User: The target is an acetyltransferase from a viral metagenome, possibly a single domain of it.

Target sequence: MTVDDVPKLRLEEPWMYERFIDCIASGAGPAYIVEEGANALCAFGALFEWGTNGACECWFNLIENRRMFNVSRILKRLILKLARQHKVTRMQAIVKCGSAVNNRFMRFFGFINETPNGMKNKMYNGETAFLYARCF

Starting minibinder: SERQARKMSEMLREKRGQAPELVVTEELGPEGEVLVWKVEKKPDASREEAKETLQRIFREVLASN

Predicted structure:
Amino acid sequence: MTVDDVPKLRLEEPWMYERFIDCIASGAGPAYIVEEGANALCAFGALFEWGTNGACECWFNLIENRRMFNVSRILKRLILKLARQHKVTRMQAIVKCGSAVNNRFMRFFGFINETPNGMKNKMYNGETAFLYARCF
Amino acid sequence: SERQARKMSEMLREKRGQAPELVVTEELGPEGEVLVWKVEKKPDASREEAKETLQRIFREVLASN
């Protein structure tokens, strides 16, 4: 799941919960829902790669757009907590090259763009993507 | 929306006893103002049953809109 799509539309359609459900049901890793007061802010999860020593792919979905700064700080801390609790060695995410917001988030979370020239035709629509990773 | 997201959290809390395939853990943020719901499938639970349970919960969230 990328965060390039409009979050409100994703919350109102069954397919937007698909990654959350599949992540948990697969048994490949945890998923999280983050709240502040009565407001849910985001969902975040990790999918561990079978046969590796703690490598996972992460995803997140922003539910509350008005608190983007607070969400980013919470997610940064949650990433570290997940990495400690699940003994993560490598966490990665695929991000569209053209998503300025998501590229900034990945850098803020301490991820490094391992594919600076881009992965051509990586997205389903032929768009170029970056592979961001953080090692622990 | 905020209303839909709050209902998802409330339904997970309310359905905890009806979801034996899942482990749902409540955690607090650094200052105690943020609640984090961690959800995992139990190792021995059926993937298909866990998926069906989650789909049911989320259908109820969507239908309440």

Expert: Every structure and binding verdict here is a prediction from a modeled interface, not a measurement.

User: What happens with Glu2Leu, Ala5Lys, Leu22Lys and Ala50Leu in the binder?

Expert: This mutant is predicted to bind far worse than the starting design, which remains the template. Ala5, in the first helix, rests against target Ala40, where a long lysine may not fit. The other three only graze the target, but without a reliable pose none can be cleared.

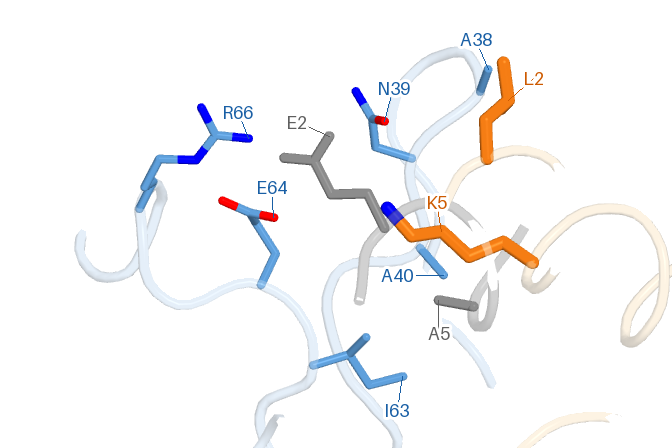
Ala5Lys and Glu2Leu overlaid on the template's pose near target Asn39, Ala40 and Glu64, with old side chains gray, new ones orange and target residues blue. Dashes in these pictures mark polar contacts in a single prediction; the text follows the consensus of the predictions, so the two can differ.

User: How about Pro30Val and Lys38Asn?

Expert: It is expected to be a weaker binder, and its placement is uncertain. The loop residue Pro30 lies against target Arg77. Lys38, on the second strand, stretches across target Pro30 and Tyr32 and hydrogen-bonds to Gln85 and His86. Asparagine is probably too short for that, though losing proline's rigidity could also matter.

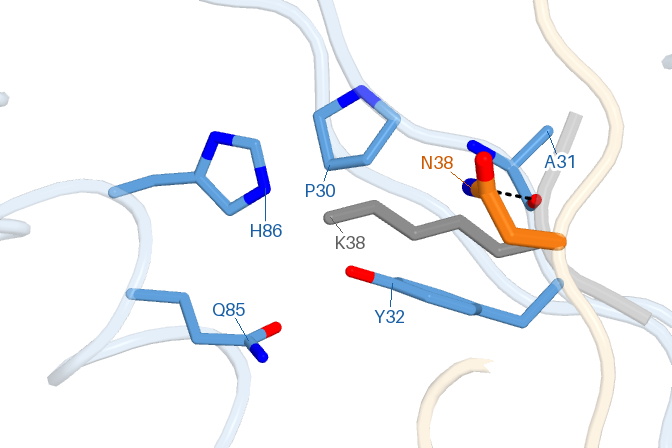
Lys38Asn beside target Pro30, Tyr32, Gln85 and His86.

User: And Leu22Asp with Glu31Trp?

Expert: The mutant is predicted to bind worse. Trp31 settles against target Ile74 and Arg77, where the loop's glutamate had no lasting contact, and binder Leu28 gains target Tyr32. However, Asp22 gives up a light touch on target Ile24, binder Glu27 loses its salt bridge to target Lys81, and binder Pro30 leaves Arg77. The gains apparently don't cover the losses.

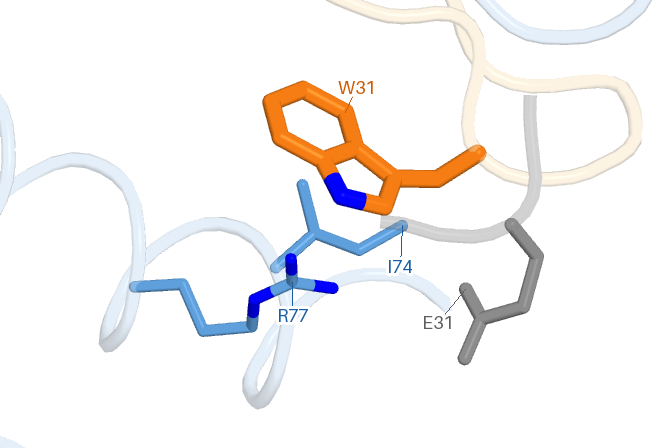
Glu31Trp with target Ile74 and Arg77.

User: What do Ala5Leu, Arg13Phe, Pro30Lys and Ala50Gln do?

Expert: They give a weaker predicted binder with no dependable pose. Leucine may crowd the spot where Ala5 meets target Ala40, and Lys30 puts a positive charge where proline touched target Arg77. Neither can be singled out.

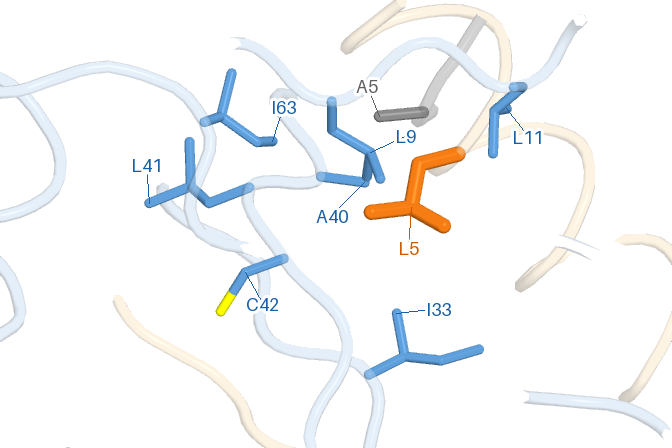
Ala5Leu among target Ile33, Ala40, Leu41 and Ile63.

User: What about Leu35Phe, Lys38Glu, Arg47Thr and Leu54Ile?

Expert: This one is predicted to bind much worse, with no clear docking. Leu35 pairs through its backbone with target Glu35, while Arg47 and Leu54, in the second helix, cover target Ala25, Ile21 and Ile24. Glu38 reverses the charge of the lysine that bonds to target Gln85 and His86, which is one plausible cause.

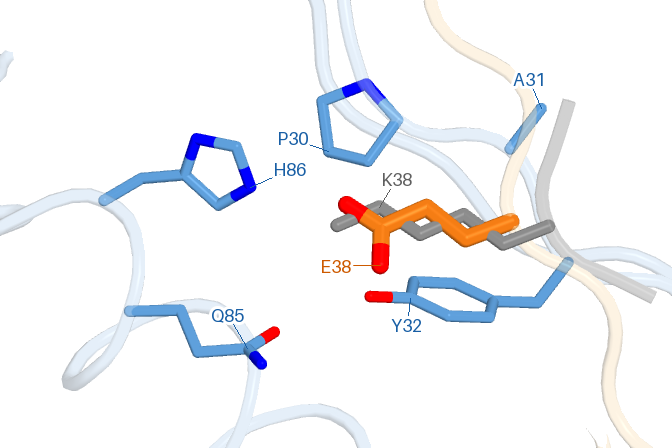
Lys38Glu near target Tyr32, Gln85 and His86.

User: How does Glu10Gln with Val39Ile compare?

Expert: It is predicted to bind about equally, so the template stays. Position 10 has no persistent contact either way. Ile39, on the second strand, keeps valine's backbone bond to target Ala31 and its contact with Ile24, while trading Phe20 for Ile33. Small gains and losses elsewhere seem to cancel.

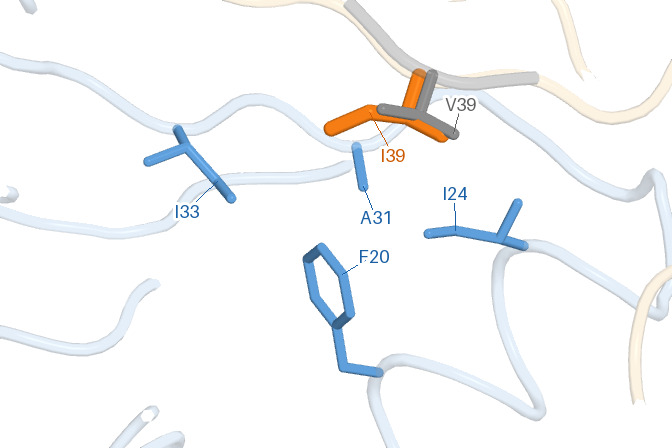
Val39Ile with target Phe20, Ile24, Ala31 and Ile33.

User: And Arg6Met, Glu33Gln, Lys41Glu and Val61Ile?

Expert: A much weaker binder is expected, and no trustworthy pose emerges. Arg6 leans on target Ala38, and Lys41 lies along target Ile24, Ala25 and Gly27, at the end of a helix. Helix C-termini tend to favor positive charge, so glutamate may be unwelcome, though the other substitutions could contribute.

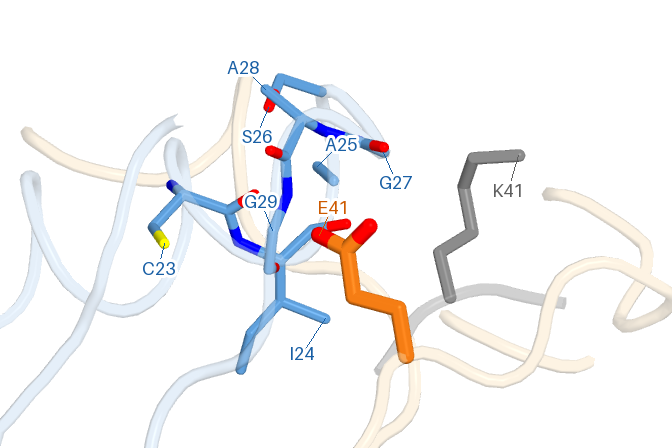
Lys41Glu overlaid on the template's pose near target Ile24, Ala25 and Gly27.

User: What comes of Val39Tyr and Leu54Trp?

Expert: The mutant is predicted to bind far worse and has no convincing placement. Val39 and Leu54 both press on target Ile24, with Phe20 and Ile21 alongside. The patch is hydrophobic, but two large rings probably overfill it.

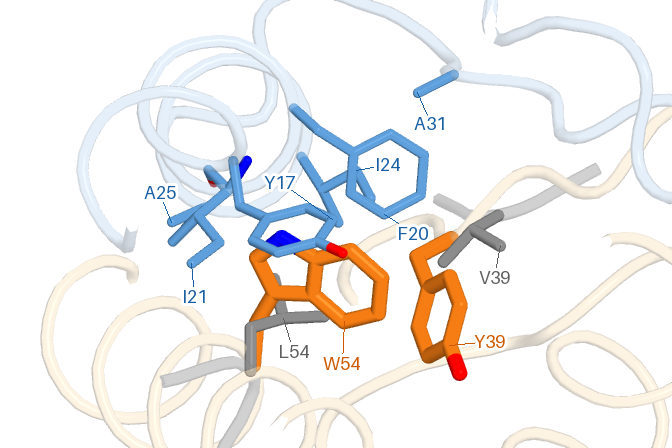
Val39Tyr and Leu54Trp overlaid on the template's pose near target Phe20, Ile21 and Ile24.

User: What about Val34Gly, Lys38Tyr, Val39Ile and Glu40Leu, all on the second strand?

Expert: Together they are expected to make a far weaker binder, with its pose unresolved. Glycine removes the side chain touching target Ile74 and may loosen the strand, while tyrosine replaces the amine that reaches target Gln85 and His86. Glu40's contact with target Pro30 is also at risk. Val39Ile, tolerated earlier, is the least likely cause.

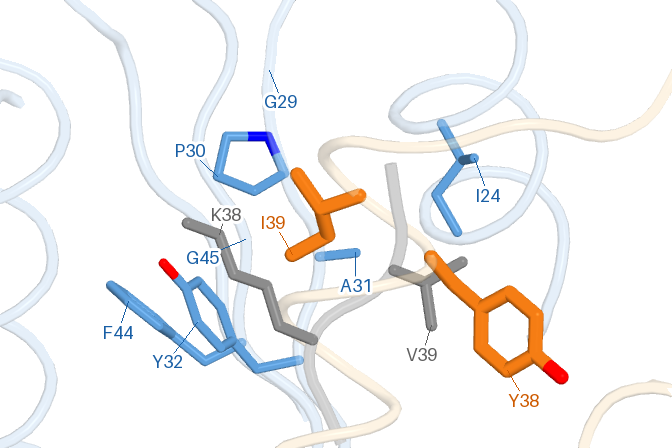
Lys38Tyr and Val39Ile overlaid on the template's pose near target Ile24, Pro30 and Tyr32.

User: And Val34Ile with Val39Ile?

Expert: This mutant is predicted to bind better and becomes the template. Where Val34 met only target Ile74, Ile34 also reaches Glu36, Leu41 and Asn70. Ile39 holds target Ile24 and Ala31, and binder Glu33 gains a backbone bond to target Gly37, though binder Pro30 and Lys41 lose some packing. Since Val39Ile made no difference alongside Glu10Gln, the extra carbon at 34 is the likelier source, although it isn't tested alone.

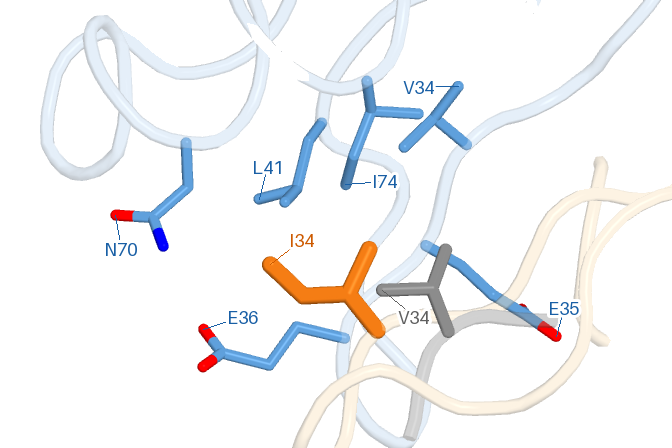
Val34Ile with target Glu36, Leu41, Asn70 and Ile74.

User: On that template, what do Leu22Thr, Glu27Asp, Ile39Glu and Leu54Ala do?

Expert: The mutant is predicted to bind far worse, without a reliable pose. Glu39 brings a charge against the hydrophobic target Ile24, and Ala54 withdraws most of leucine's cover from Ile21 and Ile24. On the first strand, Asp27 may be too short for glutamate's bonds to target Lys81 and Gln85.

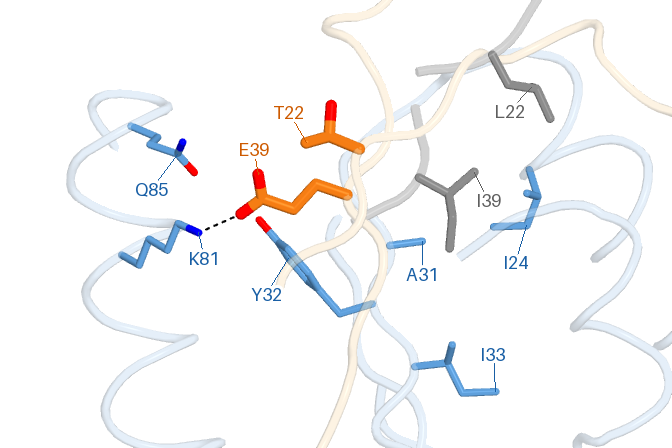
Ile39Glu and Leu22Thr with target Ile24, Ala31 and Ile33.

User: How about Glu40His and Ala50Met?

Expert: The pair makes a weaker predicted binder. Met50, in the second helix, adds target Ile24 to alanine's contact with Ala25, but His40 merely brushes target Pro30, which glutamate sat against. That loss may outweigh the gain, or methionine may crowd the helix.

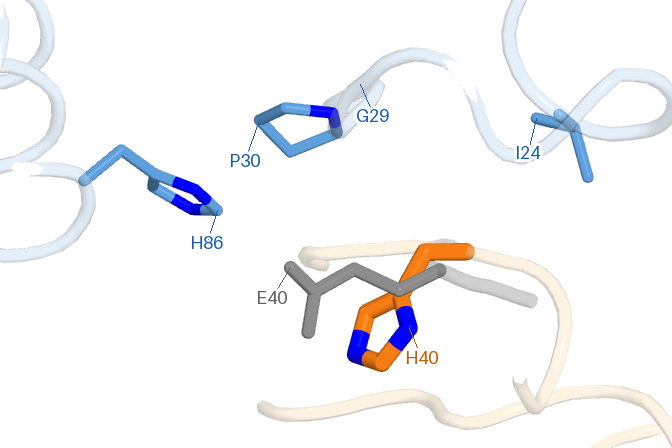
Glu40His near target Ile24, Pro30 and His86.

User: And Lys7Ala with Leu28Asn?

Expert: It is expected to bind much like the template, which is kept. Position 7 makes no lasting contact, and Leu28, on the first strand, only skims target Ile74, Arg77 and Lys81. Asparagine loses those touches and binder Val36 comes off target Val34, apparently at little cost.

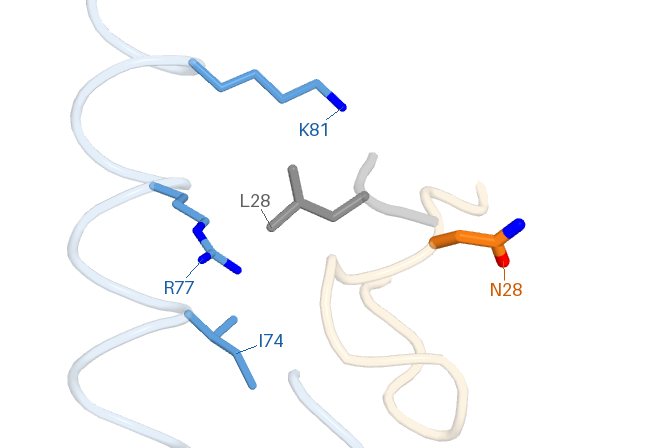
Leu28Asn near target Ile74, Arg77 and Lys81.

User: What about Arg13Glu, Glu40Ser, Lys41Phe and Leu54Phe?

Expert: A far weaker binder is predicted, with no settled pose. In this template Arg13 forms a salt bridge with target Glu35, so glutamate would turn attraction into repulsion. Serine offers target Pro30 less surface, and the phenylalanines may crowd the target helix around Ile24 and Ala25.

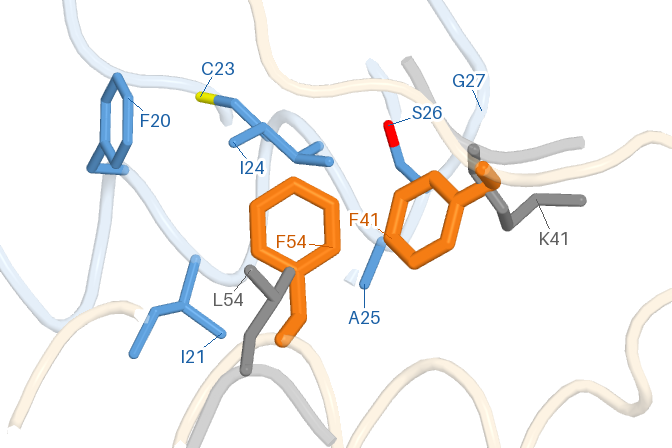
Lys41Phe and Leu54Phe overlaid on the template's pose near target Ile21, Ile24 and Ala25.

User: And Ser9Glu, Glu33Tyr, Leu54Phe and Phe58Arg?

Expert: This mutant is predicted to bind much worse and cannot be placed with confidence. Phe58, in the second helix, nestles against target Tyr17, Phe20 and Ile21, a greasy surface poorly suited to arginine. Glu9 also puts an acid where serine hydrogen-bonds to target Glu35. Any relief from removing binder Glu33's charge near target Glu36 is hidden.

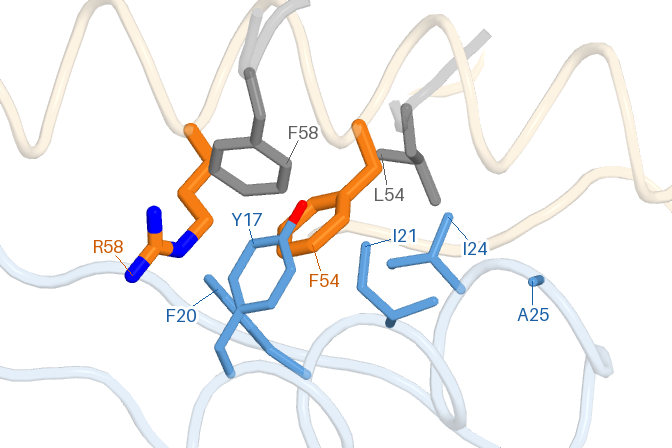
Leu54Phe and Phe58Arg with target Tyr17, Phe20, Ile21 and Ile24.

User: What happens with Lys7Leu and Leu28Ile?

Expert: The mutant is expected to be a stronger binder and takes over as the template. Ile28 sits against target Leu78, replacing leucine's glancing contacts, and neighboring binder Glu27 now lies along target Lys81. Isoleucine's branched shape suits a strand and may seat this segment better. Leu7 stays clear of the target but could help indirectly.

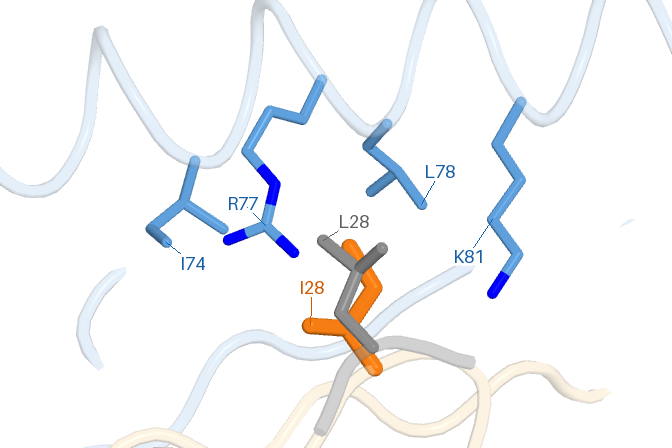
Leu28Ile with target Ile74, Arg77, Leu78 and Lys81.

User: How do Ser9Ala and Leu35Arg fare?

Expert: Predicted binding is essentially unchanged, so neither is kept. Ala9 loses the hydrogen bond to target Glu35, while Arg35 preserves the backbone pairing with that residue and adds packing against it. These may offset each other, or both may matter little.

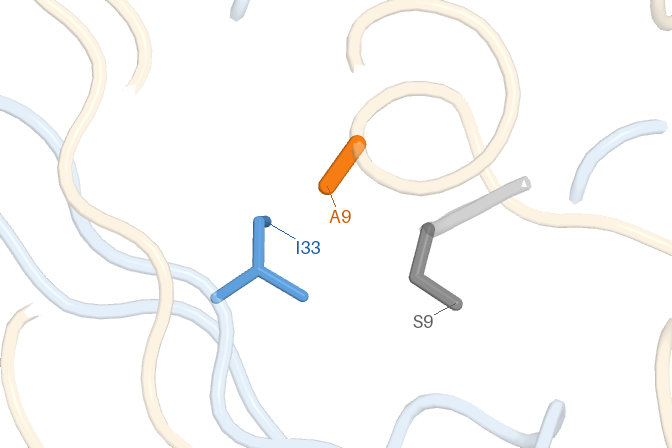
Ser9Ala near target Ile33, with the template overlaid on the mutant's pose.

User: And Met8Arg, Lys41Gln, Ala50Trp and Leu54Met?

Expert: It is expected to be a much weaker binder, and its pose is unclear. Met8, in the first helix, rests on target Ile33, where arginine would likely bury a charge. Tryptophan may be too big for alanine's place against target Ala25, and the other two also alter contacts with that target helix.

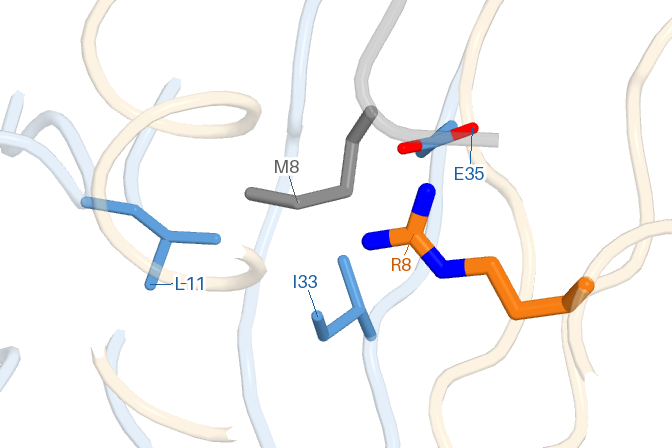
Met8Arg overlaid on the template's pose near target Leu11, Ile33 and Glu35.

User: What about Gln4Asp, Glu10Gln, Gly17Lys and Glu26Lys?

Expert: This mutant is predicted to bind better and becomes the template. The contacts don't explain why: Asp4, in the first helix, just grazes target Ile63, and the other positions have no lasting contact before or after. A more positive net charge might suit the target's acidic residues, but that is conjecture.

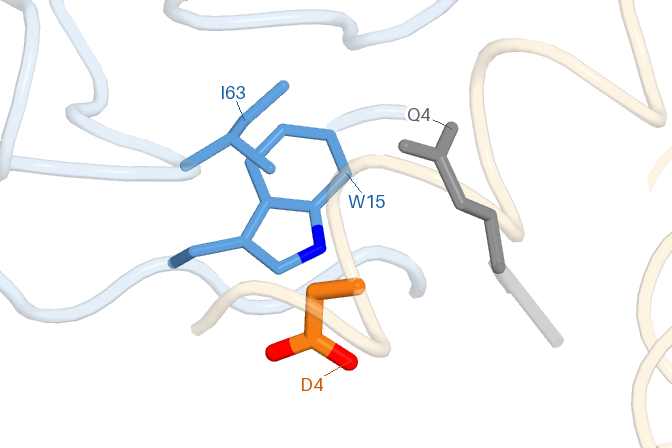
Gln4Asp near target Trp15 and Ile63, with the previous template overlaid on the mutant's pose.

User: Which design comes out best overall?

Expert: That last mutant, which is predicted to bind far better than the start, with a confidently modeled interface. It carries Gln4Asp, Lys7Leu, Glu10Gln, Gly17Lys, Glu26Lys, Leu28Ile, Val34Ile and Val39Ile.

Final sequence: SERDARLMSQMLREKRKQAPELVVTKEIGPEGEILVWKIEKKPDASREEAKETLQRIFREVLASN

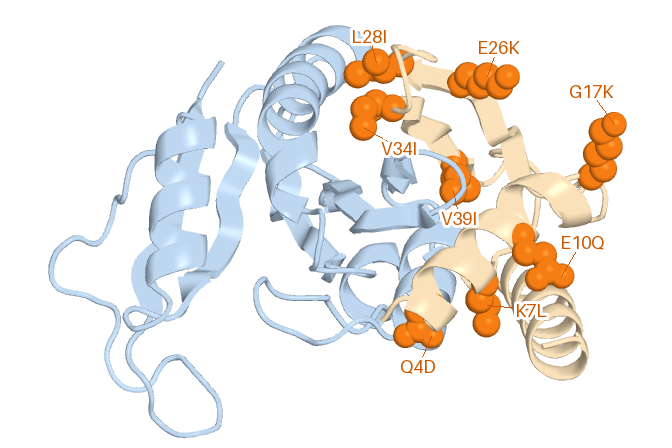
The final complex, with the target pale blue, the binder pale orange and side chains that differ from the start as orange spheres.

User: So what does this target want from a binder?

Expert: The predictions favor a strand whose backbone pairs with the target's, through binder residues 35, 37 and 39 against target Glu35, Ile33 and Ala31. Around it they favor moderately sized hydrophobic side chains: isoleucine at 34 against target Ile74, isoleucine at 28 against Leu78, and valine or isoleucine at 39 against Ile24. Binder Leu54 and Phe58 cover the patch formed by target Tyr17, Phe20, Ile21 and Ile24, while Met8 covers target Ile33.

At the edges, the favored designs keep long charged side chains: binder Lys38 for target Gln85 and His86, Glu27 for Lys81, Arg13 for Glu35 and Lys51 for Asp22. They also keep alanine at 5 and 50, close against the target.

The predictions argue against charges at binder positions 8, 39 and 58, large rings at 39, 50 and 54, glycine at 34, and replacing Lys38. Those warnings come from combined substitutions, so they mark likely risks without proving any single cause.